# Side-chain swaps in a minibinder for protein adenylyltransferase

The target is protein adenylyltransferase: MKSITEIKRILQNEIPSLKEKYYVKEIGIFGSFVRGEQNHKSDLDIIVEFAKPIGLLKFIHLENYLHELLGMKIDLVTKTALKPYIGQRILQEVVYI

The starting minibinder is: MEPTPEQDEIIGKILVEAYALYKKLYRGLSDLMNNHPGVSFEIIEAIASALEAYEAGIVAAADANRERIKRRNQ

In silico complex, binder last:
């Protein structure tokens, strides 16, 4: 199971591809991996913001891409979708890449 | 007419559950795309379009409810 430090390093190296292929403006990690509460069943919680809308199919392709890149199950959410449900606590714990 | 705090809680619960269902359904679409290559793209696009509209409706409702609560507290 990859550490949060290794996950950050991999994502940092991929930033140019994420921007070019998926219009990613901002990407971060939150949830159990940031809190050190993860286990082998834990999804990696990733928050993303796009420079422009990409649609659900490309969003799914991105999530699959991150799954293959990191070798982990990914729970990808947008910042817009997260704000209505989530208090500021989750936004405060995000580790941006 | 201004909803009560109890009604706000019910609305919030509905929206949370609706979004959880959206995530479950889009996981199903992802599984279909990944594991069943014979399904036509027209069917996949139609399901994706419906889920996009559903998610947009949930987000819009959540935003409207948040704005209403904000005005009540002013």
């Amino acid at each position: 199971m990859k550490s949060i430090t290794e996950i950050k390093r991999i994502l940092q190296n991929e930033i140019p591809s994420l921007k070019e292929k998926y219009y990613v403006k901002e990407i971060g990690i939150f949830g159990s991996f940031v809190r050190g509460e993860q286990n082998h069943k834990s999804d990696l919680d990733i928050i993303v913001e796009f420079a422009k809308p990409i649609g659900l199919l490309k969003f799914i392709h991105l999530e699959n891409y991150l799954h293959e890149l990191l070798g982990m199950k990914i729970d990808l959410v947008t910042k817009t979708a997260l704000k209505p449900y989530i208090g500021q606590r989750i936004l405060q714990e995000v580790v941006y890449i | 007419m201004e909803p009560t705090p109890e009604q706000d809680e019910i609305i919030g619960k509905i929206l949370v559950e609706a979004y959880a269902l959206y995530k479950k359904l889009y996981r199903g679409l992802s599984d279909l795309m990944n594991n069943h290559p014979g399904v036509s793209f027209e069917i996949i696009e139609a399901i994706a379009s419906a889920l996009e509209a559903y998610e947009a409706g949930i987000v819009a409702a959540a935003d409207a409810n948040r704005e209403r609560i904000k005005r009540r507290n002013q």

All structures and binding effects described here are computed predictions, and none has been measured.

## Where the two helices meet the target

Trial 1 makes Y19L/Y22I/V59Y in the starting binder. Y19 rests against the target's A81 and Y85, while Y22 grazes target L56 and V59 grazes target T80 and A81. For binding, the combination is predicted to be detrimental. The variant has no reliable placement on the target, so its contacts cannot tell us which swap is responsible.

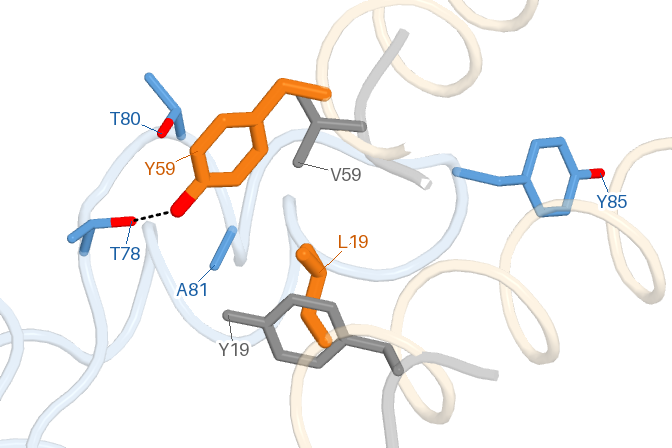
V59Y and Y19L near target T78, T80, A81 and Y85, with old side chains in gray, new ones in orange and target residues in blue. These views use one predicted model apiece and draw its polar contacts as dashes; some don't hold up in repeat predictions, and the text doesn't count them.

Trial 2 tries L51W/E52V/E55I. The binder's L51 and E52 both lie against target L56, E52 also hydrogen-bonds to its backbone, and E55 brushes target A81. These swaps weaken predicted binding, and the bound arrangement is uncertain. Valine cannot make glutamate's side-chain hydrogen bond, and tryptophan may be too bulky here.

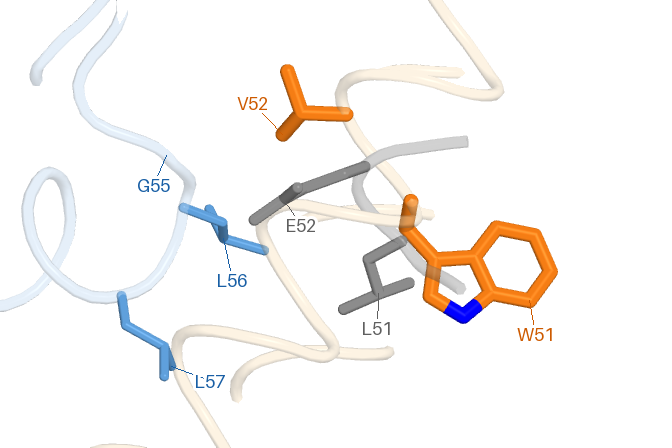
E52V and L51W, overlaid on the earlier design's pose beside target G55, L56 and L57.

Trial 3 is Y26I/L51G/E55R. Binder Y26 covers the target's L56, F59, I60 and E63 and hydrogen-bonds to E63, while L51 and E55 sit as before. The computed classification is affinity-reducing, with no dependable model of the complex. Shrinking two side chains around target L56 plausibly removes useful nonpolar surface, and glycine may also loosen the second helix.

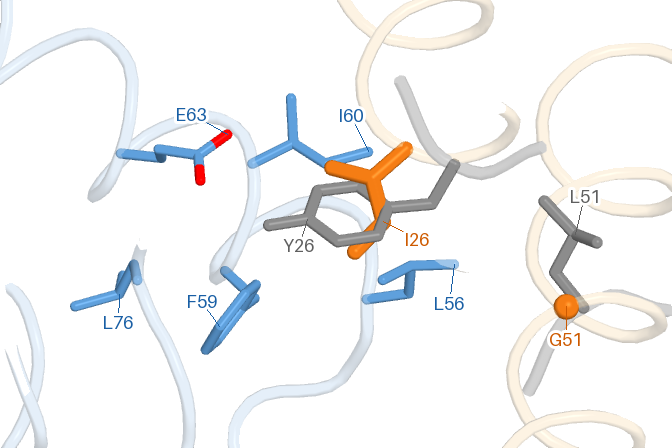
Y26I and L51G with target L56, F59, I60, E63 and L76.

## Around the target's P84 and Y85

Trial 4 makes one swap, L15Q, at a first-helix leucine that only skims target Y85. The predicted effect on binding is beneficial, and this variant replaces the starting design as the current lead. Glutamine also only skims Y85. Elsewhere, binder V59 settles against target T80 and A81 and binder R66 hydrogen-bonds to the backbone of target K83, while binder S30 and I44 lose their packing. The gain may come from a small shift of the whole binder.

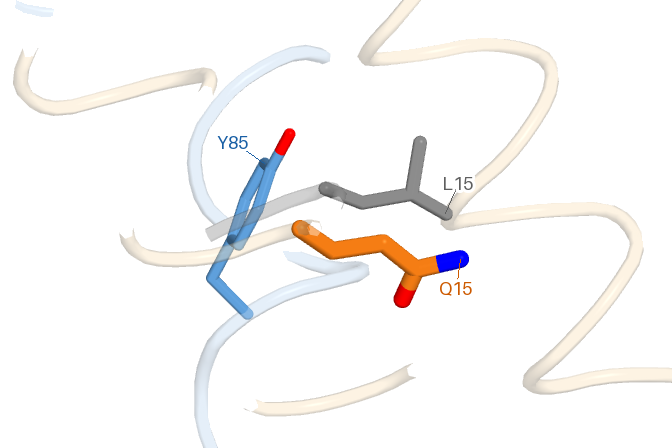
L15Q beside target Y85.

In trial 5, Y19F removes the hydroxyl from the binder tyrosine lying against target A81 and Y85. The swap weakens modelled binding. Phenylalanine keeps Y85 but loses A81, and binder V59 slips off target T80, although binder F41 gains target L57. The hydroxyl seems to help seat this end of the interface.

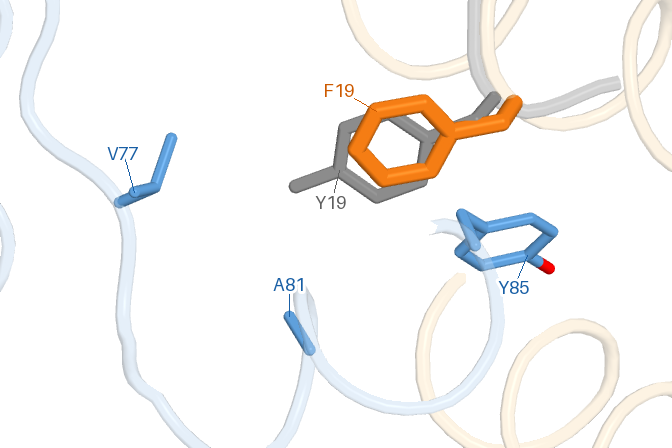
Y19F with target V77, A81 and Y85.

Trial 6 combines V16L/Y19S/V59M. Binder V16 lightly touches target Y85, and Y19 and V59 together cover target T80, A81 and Y85. The prediction classes this mutant as strongly affinity-reducing, and no clear pose emerges. Losing the ring at 19 is a reasonable suspect, though the other swaps may contribute.

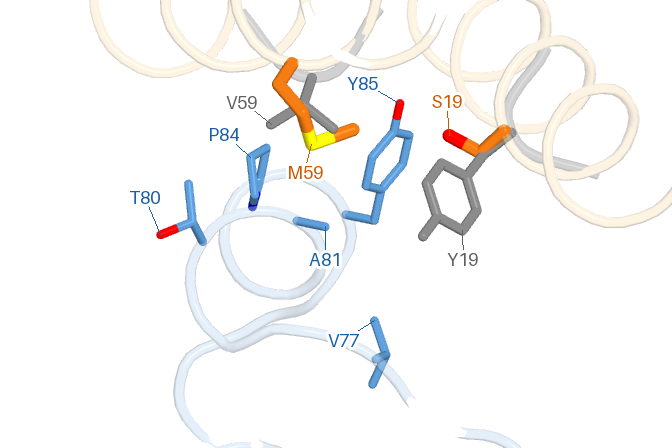
V59M and Y19S, overlaid on the earlier pose with target V77, T80, A81, P84 and Y85.

Trial 7, I58K, changes a second-helix isoleucine in marginal contact with target Y85. For predicted binding, it is highly detrimental. The binder can no longer be placed with confidence, perhaps because a long, charged side chain disrupts nonpolar packing within the binder or next to the target.

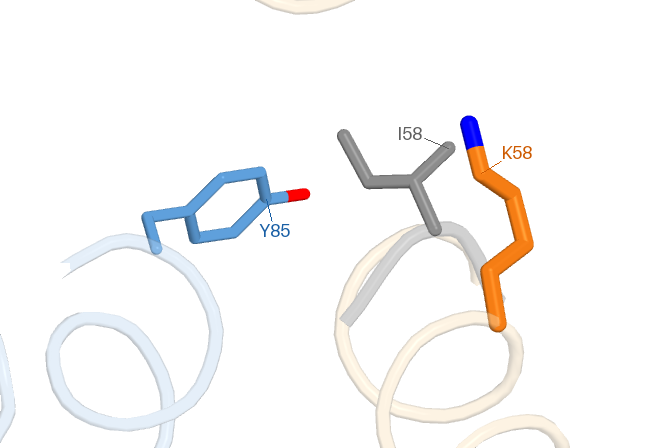
I58K, overlaid on the earlier pose beside target Y85.

## The two ends of the interface

Trial 8 introduces three leucines, N34L/A62L/R66L. Binder N34 hydrogen-bonds to target N64, A62 nestles against target P84 and Y85, and R66 bonds to the backbone of target K83. The set is expected to weaken binding. All three leucines find contacts, and binder V16 closes on target Y85, but both hydrogen bonds vanish. Extra nonpolar contact apparently does not repay that loss, or position 62 may be crowded.

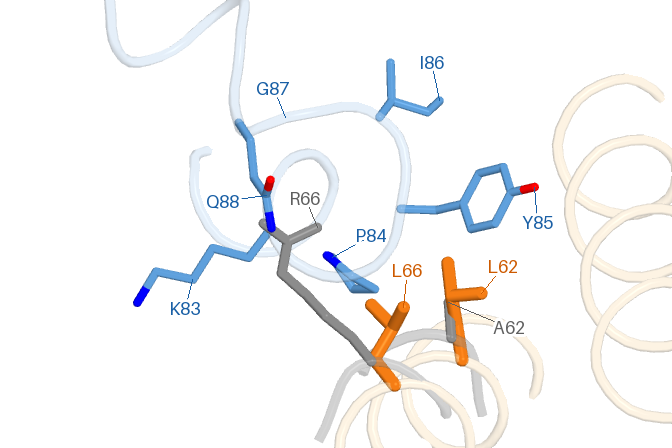
R66L and A62L near target K83, P84, Y85 and I86.

Trial 9 is Y19V/M33W/N34S. Binder Y19 meets target A81 and Y85, M33 lies across target L57 and I60, and N34 bonds to target N64. This mutant is computed to be affinity-reducing. W33 and S34 keep their predecessors' partners, and packing around target L57 and I60 grows. However, V19 loses A81, binder K23 loses its salt bridge to target D75, and binder R66 loses its hydrogen bond. The lost A81 contact echoes Y19F, which suggests that position 19 is part of the cost.

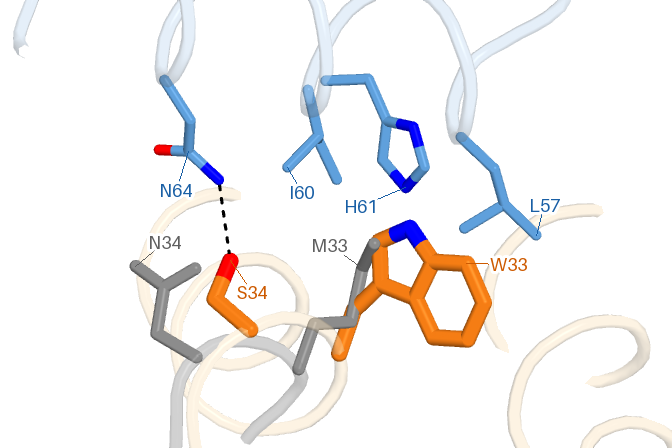
M33W and N34S with target L57, I60, H61 and N64.

Trial 10 makes Q15L/I44L/D63T, at binder positions that just graze target Y85, L57 and P84, respectively. For binding, the trio is predicted to be beneficial, and it becomes the current lead. L44 now presses on L57, the restored L15 hydrogen-bonds to Y85 through its backbone, and T63 stays peripheral. Binder V16, L29 and S30 gain packing, while R66 gives up its hydrogen bond. Since glutamine beat leucine at 15 when tested alone, the benefit may lie in the other swaps or in the combination.

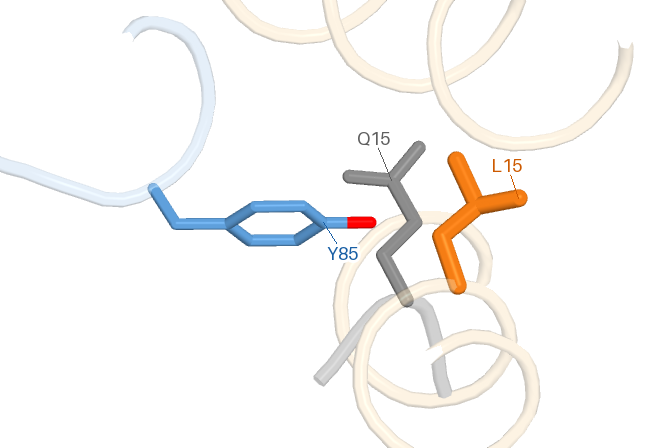
Q15L beside target Y85.

## The first helix opposite the target's I60 and E63

Trial 11 tries Y26R/G28R/T63D. Binder Y26 spans target L56, F59 and I60 and bonds to E63, G28 has no consistent partner, and T63 brushes target P84. Together, the swaps weaken computed binding. R26 keeps the nonpolar contacts, forms a salt bridge with E63 and hydrogen-bonds to the backbone of target L76. Binder S30 trades packing on target I60 for a bond to N64, but binder R27 loses its bridge to E63 and L29 leaves target L56. These mixed changes single out no culprit.

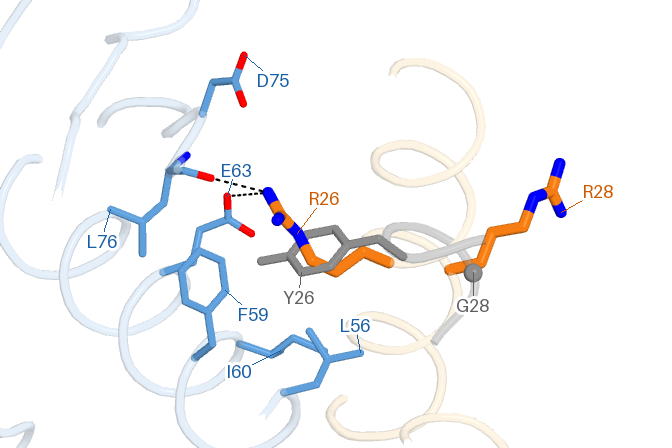
Y26R and G28R with target L56, F59, I60, E63, D75 and L76.

Trial 12, L25A, trims a binder leucine that makes no lasting contact with the target. Its predicted classification is affinity-neutral, so the current lead stays. Alanine also remains clear of the target, and although binder R66 regains its bond to target K83, the extra bulk at 25 appears to matter little.

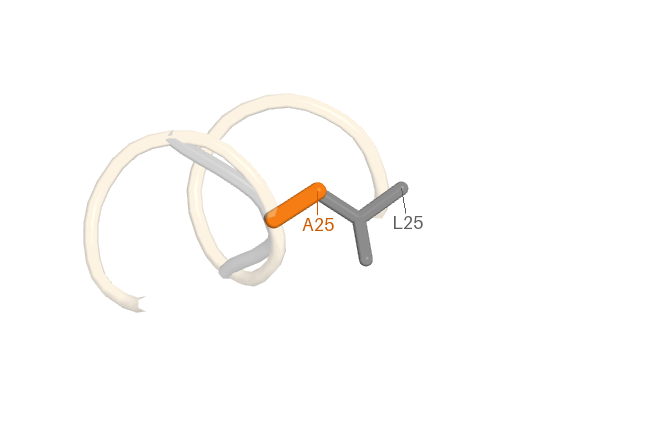
L25A, with no target residue near enough to draw.

Trial 13 is Y26P/R27A/R66Y. Binder Y26 occupies its patch beside target E63, R27 forms a salt bridge with that glutamate, and R66 leans on target P84. The expected effect on binding is severely detrimental, with no trustworthy pose. Proline probably distorts the first helix, and neither it nor alanine offers E63 a polar side chain.

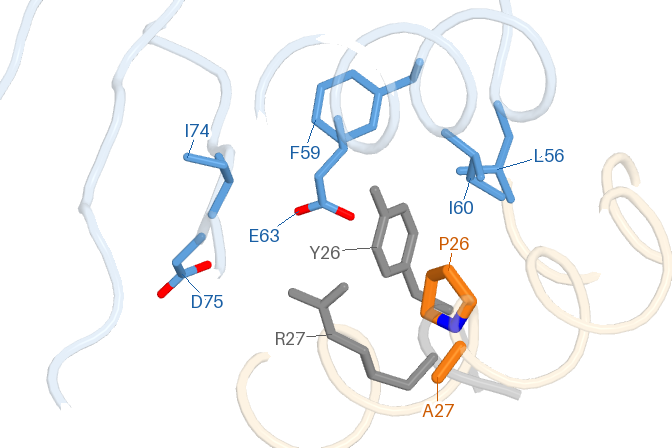
Y26P and R27A with target L56, F59, I60, E63, I74 and D75.

Trial 14 brings together L25A/Y26R/I58V. Binder L25 is away from the target, Y26 covers target L56, F59, I60 and E63, and I58 skims target Y85. The swaps strengthen predicted binding, and all three enter the current lead.

R26 again lies along L56, F59 and I60, pairs with E63 and bonds to the backbone of target L76. Arginine plausibly suits this site because its hydrocarbon stem covers nonpolar surface while its charged tip reaches polar partners. A25 and V58 add no contacts. Binder S30 loses target I60, and R27 loses E63 and sits near the like-charged target K73. Given trial 11, Y26R cannot take the credit alone.

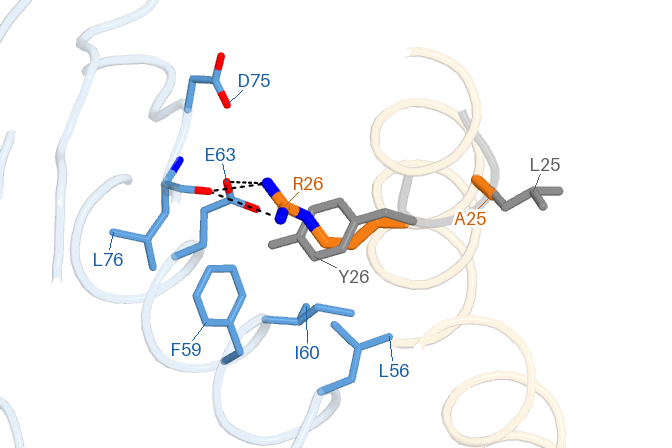
Y26R and L25A with target L56, F59, I60, E63, D75 and L76.

## Packing near the target's L56, L57 and Y85

Trial 15 installs three aromatics, K23Y/L29Y/E45W. Binder K23 forms a salt bridge with target D75, L29 sits against target L57 and I60, and E45 also meets L57. The mutant is classed as sharply affinity-reducing in the prediction, and its placement is unresolved. Tyrosine cannot replace lysine's charge, and two large rings may overfill the space around L57.

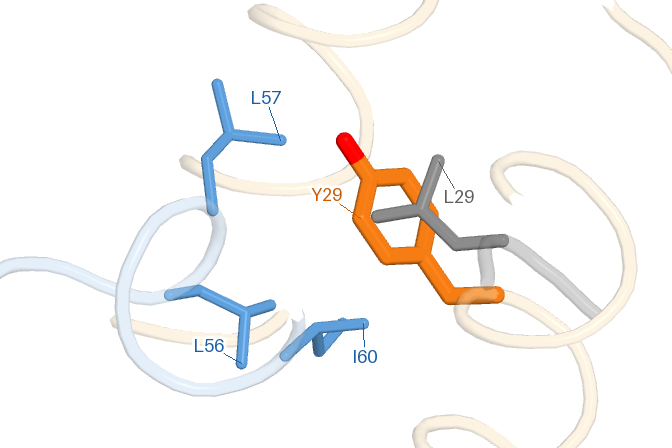
L29Y with target L56, L57 and I60.

Trial 16 makes only L29R, at the binder leucine touching target L57 and I60. For modelled binding, this is highly detrimental, and no convincing complex results. The likely problem is a charge buried against two nonpolar side chains, without the kind of acidic partner that arginine finds at position 26.

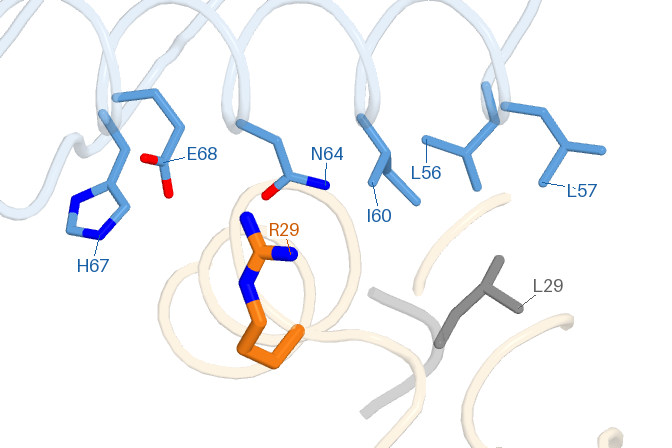
L29R, overlaid on the earlier pose near target L56, L57, I60 and N64.

Trial 17, V58I, restores the original residue where the binder's valine grazes target Y85. The swap is predicted to weaken binding. Isoleucine grazes Y85 too, so the contacts do not explain the difference. Still, this isolates a preference for valine and suggests that I58V contributes to the gain in trial 14.

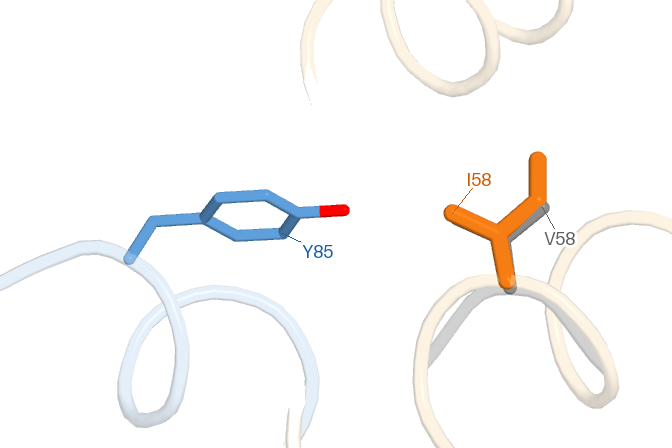
V58I beside target Y85.

Trial 18 is L15V/L51N/A62L. Binder L15 makes a backbone hydrogen bond to target Y85, L51 rests on target L56, and A62 fits against target P84 and Y85. The computed verdict is strongly affinity-reducing. V15 loses steady contact and binder E45 leaves target L57, although N51 and L62 keep their partners and binder R27 moves away from target K73. Polar asparagine is probably a poor match for L56, and A62L has now appeared in two losing sets, but neither swap is tested alone.

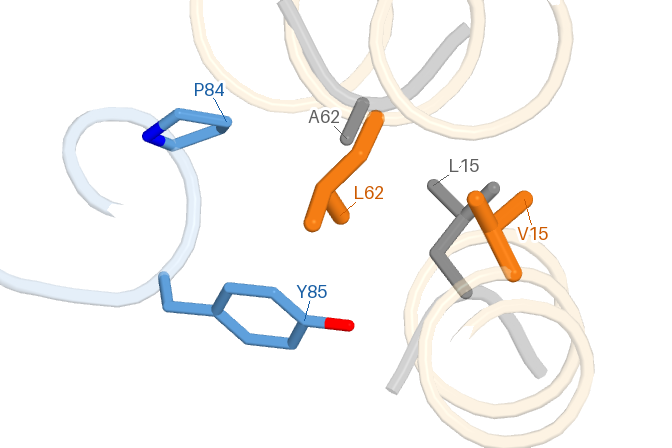
A62L and L15V with target P84 and Y85.

Trial 19 makes R26I/A48Y/E52Y. All three binder positions touch target L56, with R26 also bonding to target E63 and L76, A48 tucked against target L57, and E52 bonding to the L56 backbone. The swaps greatly weaken predicted binding and leave no reliable pose. They remove the groups that make those polar links, and tyrosine likely cannot fit where alanine does.

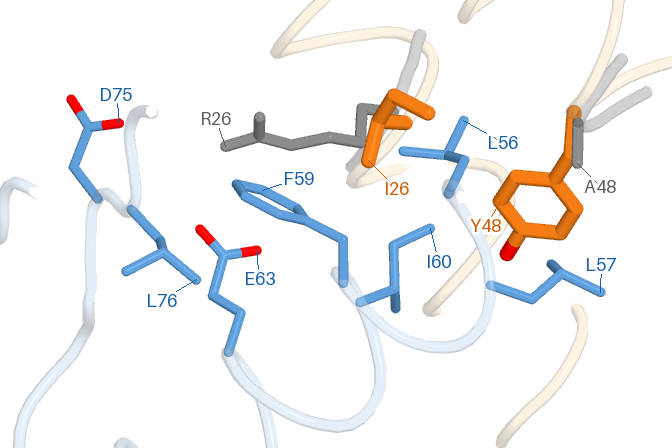
R26I and A48Y, overlaid on the earlier pose with target L56, L57, F59, I60, E63, D75 and L76.

## The interface as a whole

The best design overall comes from trial 14. It differs from the start by L25A/Y26R/I44L/I58V/D63T and ranks far above it in predicted binding.

Its sequence is: MEPTPEQDEIIGKILVEAYALYKKARRGLSDLMNNHPGVSFEILEAIASALEAYEAGVVAAATANRERIKRRNQ

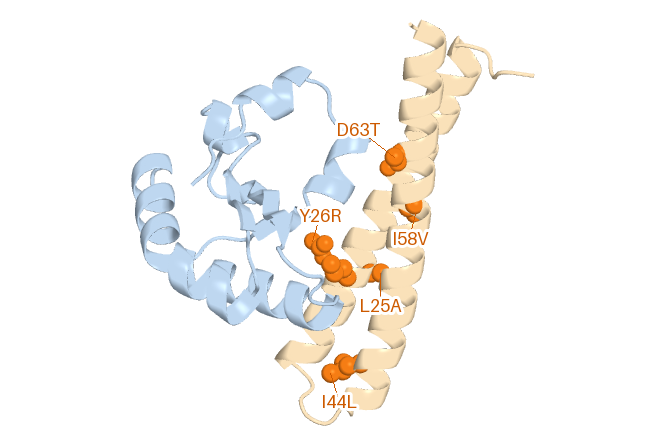
The whole final complex, with the target in pale blue, the binder in pale orange and side chains that differ from the start as orange spheres.

The predictions favor a close nonpolar fit around the target's L56, L57 and I60, supplied by binder L29, M33, F41, L44, a small A48 and L51. At the other end, around target T80, A81, P84 and Y85, they favor tyrosine at binder position 19 and compact side chains at V16, V58, V59 and A62. Single swaps support Y19, L29 and V58 most directly, while the rest are inferred from contacts and combined swaps.

The favored design also ties these patches down with polar links. Binder R26 offers both a long stem for packing and a charged tip for target E63 and the L76 backbone. Binder K23 pairs with target D75 and N34 with target N64, while E52 and R66 bond to the target backbone at L56 and K83.

The predictions argue against positive charge at binder positions 29 or 58 and against replacing Y19. More tentatively, they disfavor bulky aromatics added around target L56 and L57, proline or glycine at contact positions in the helices, and trading hydrogen bonds for nonpolar bulk.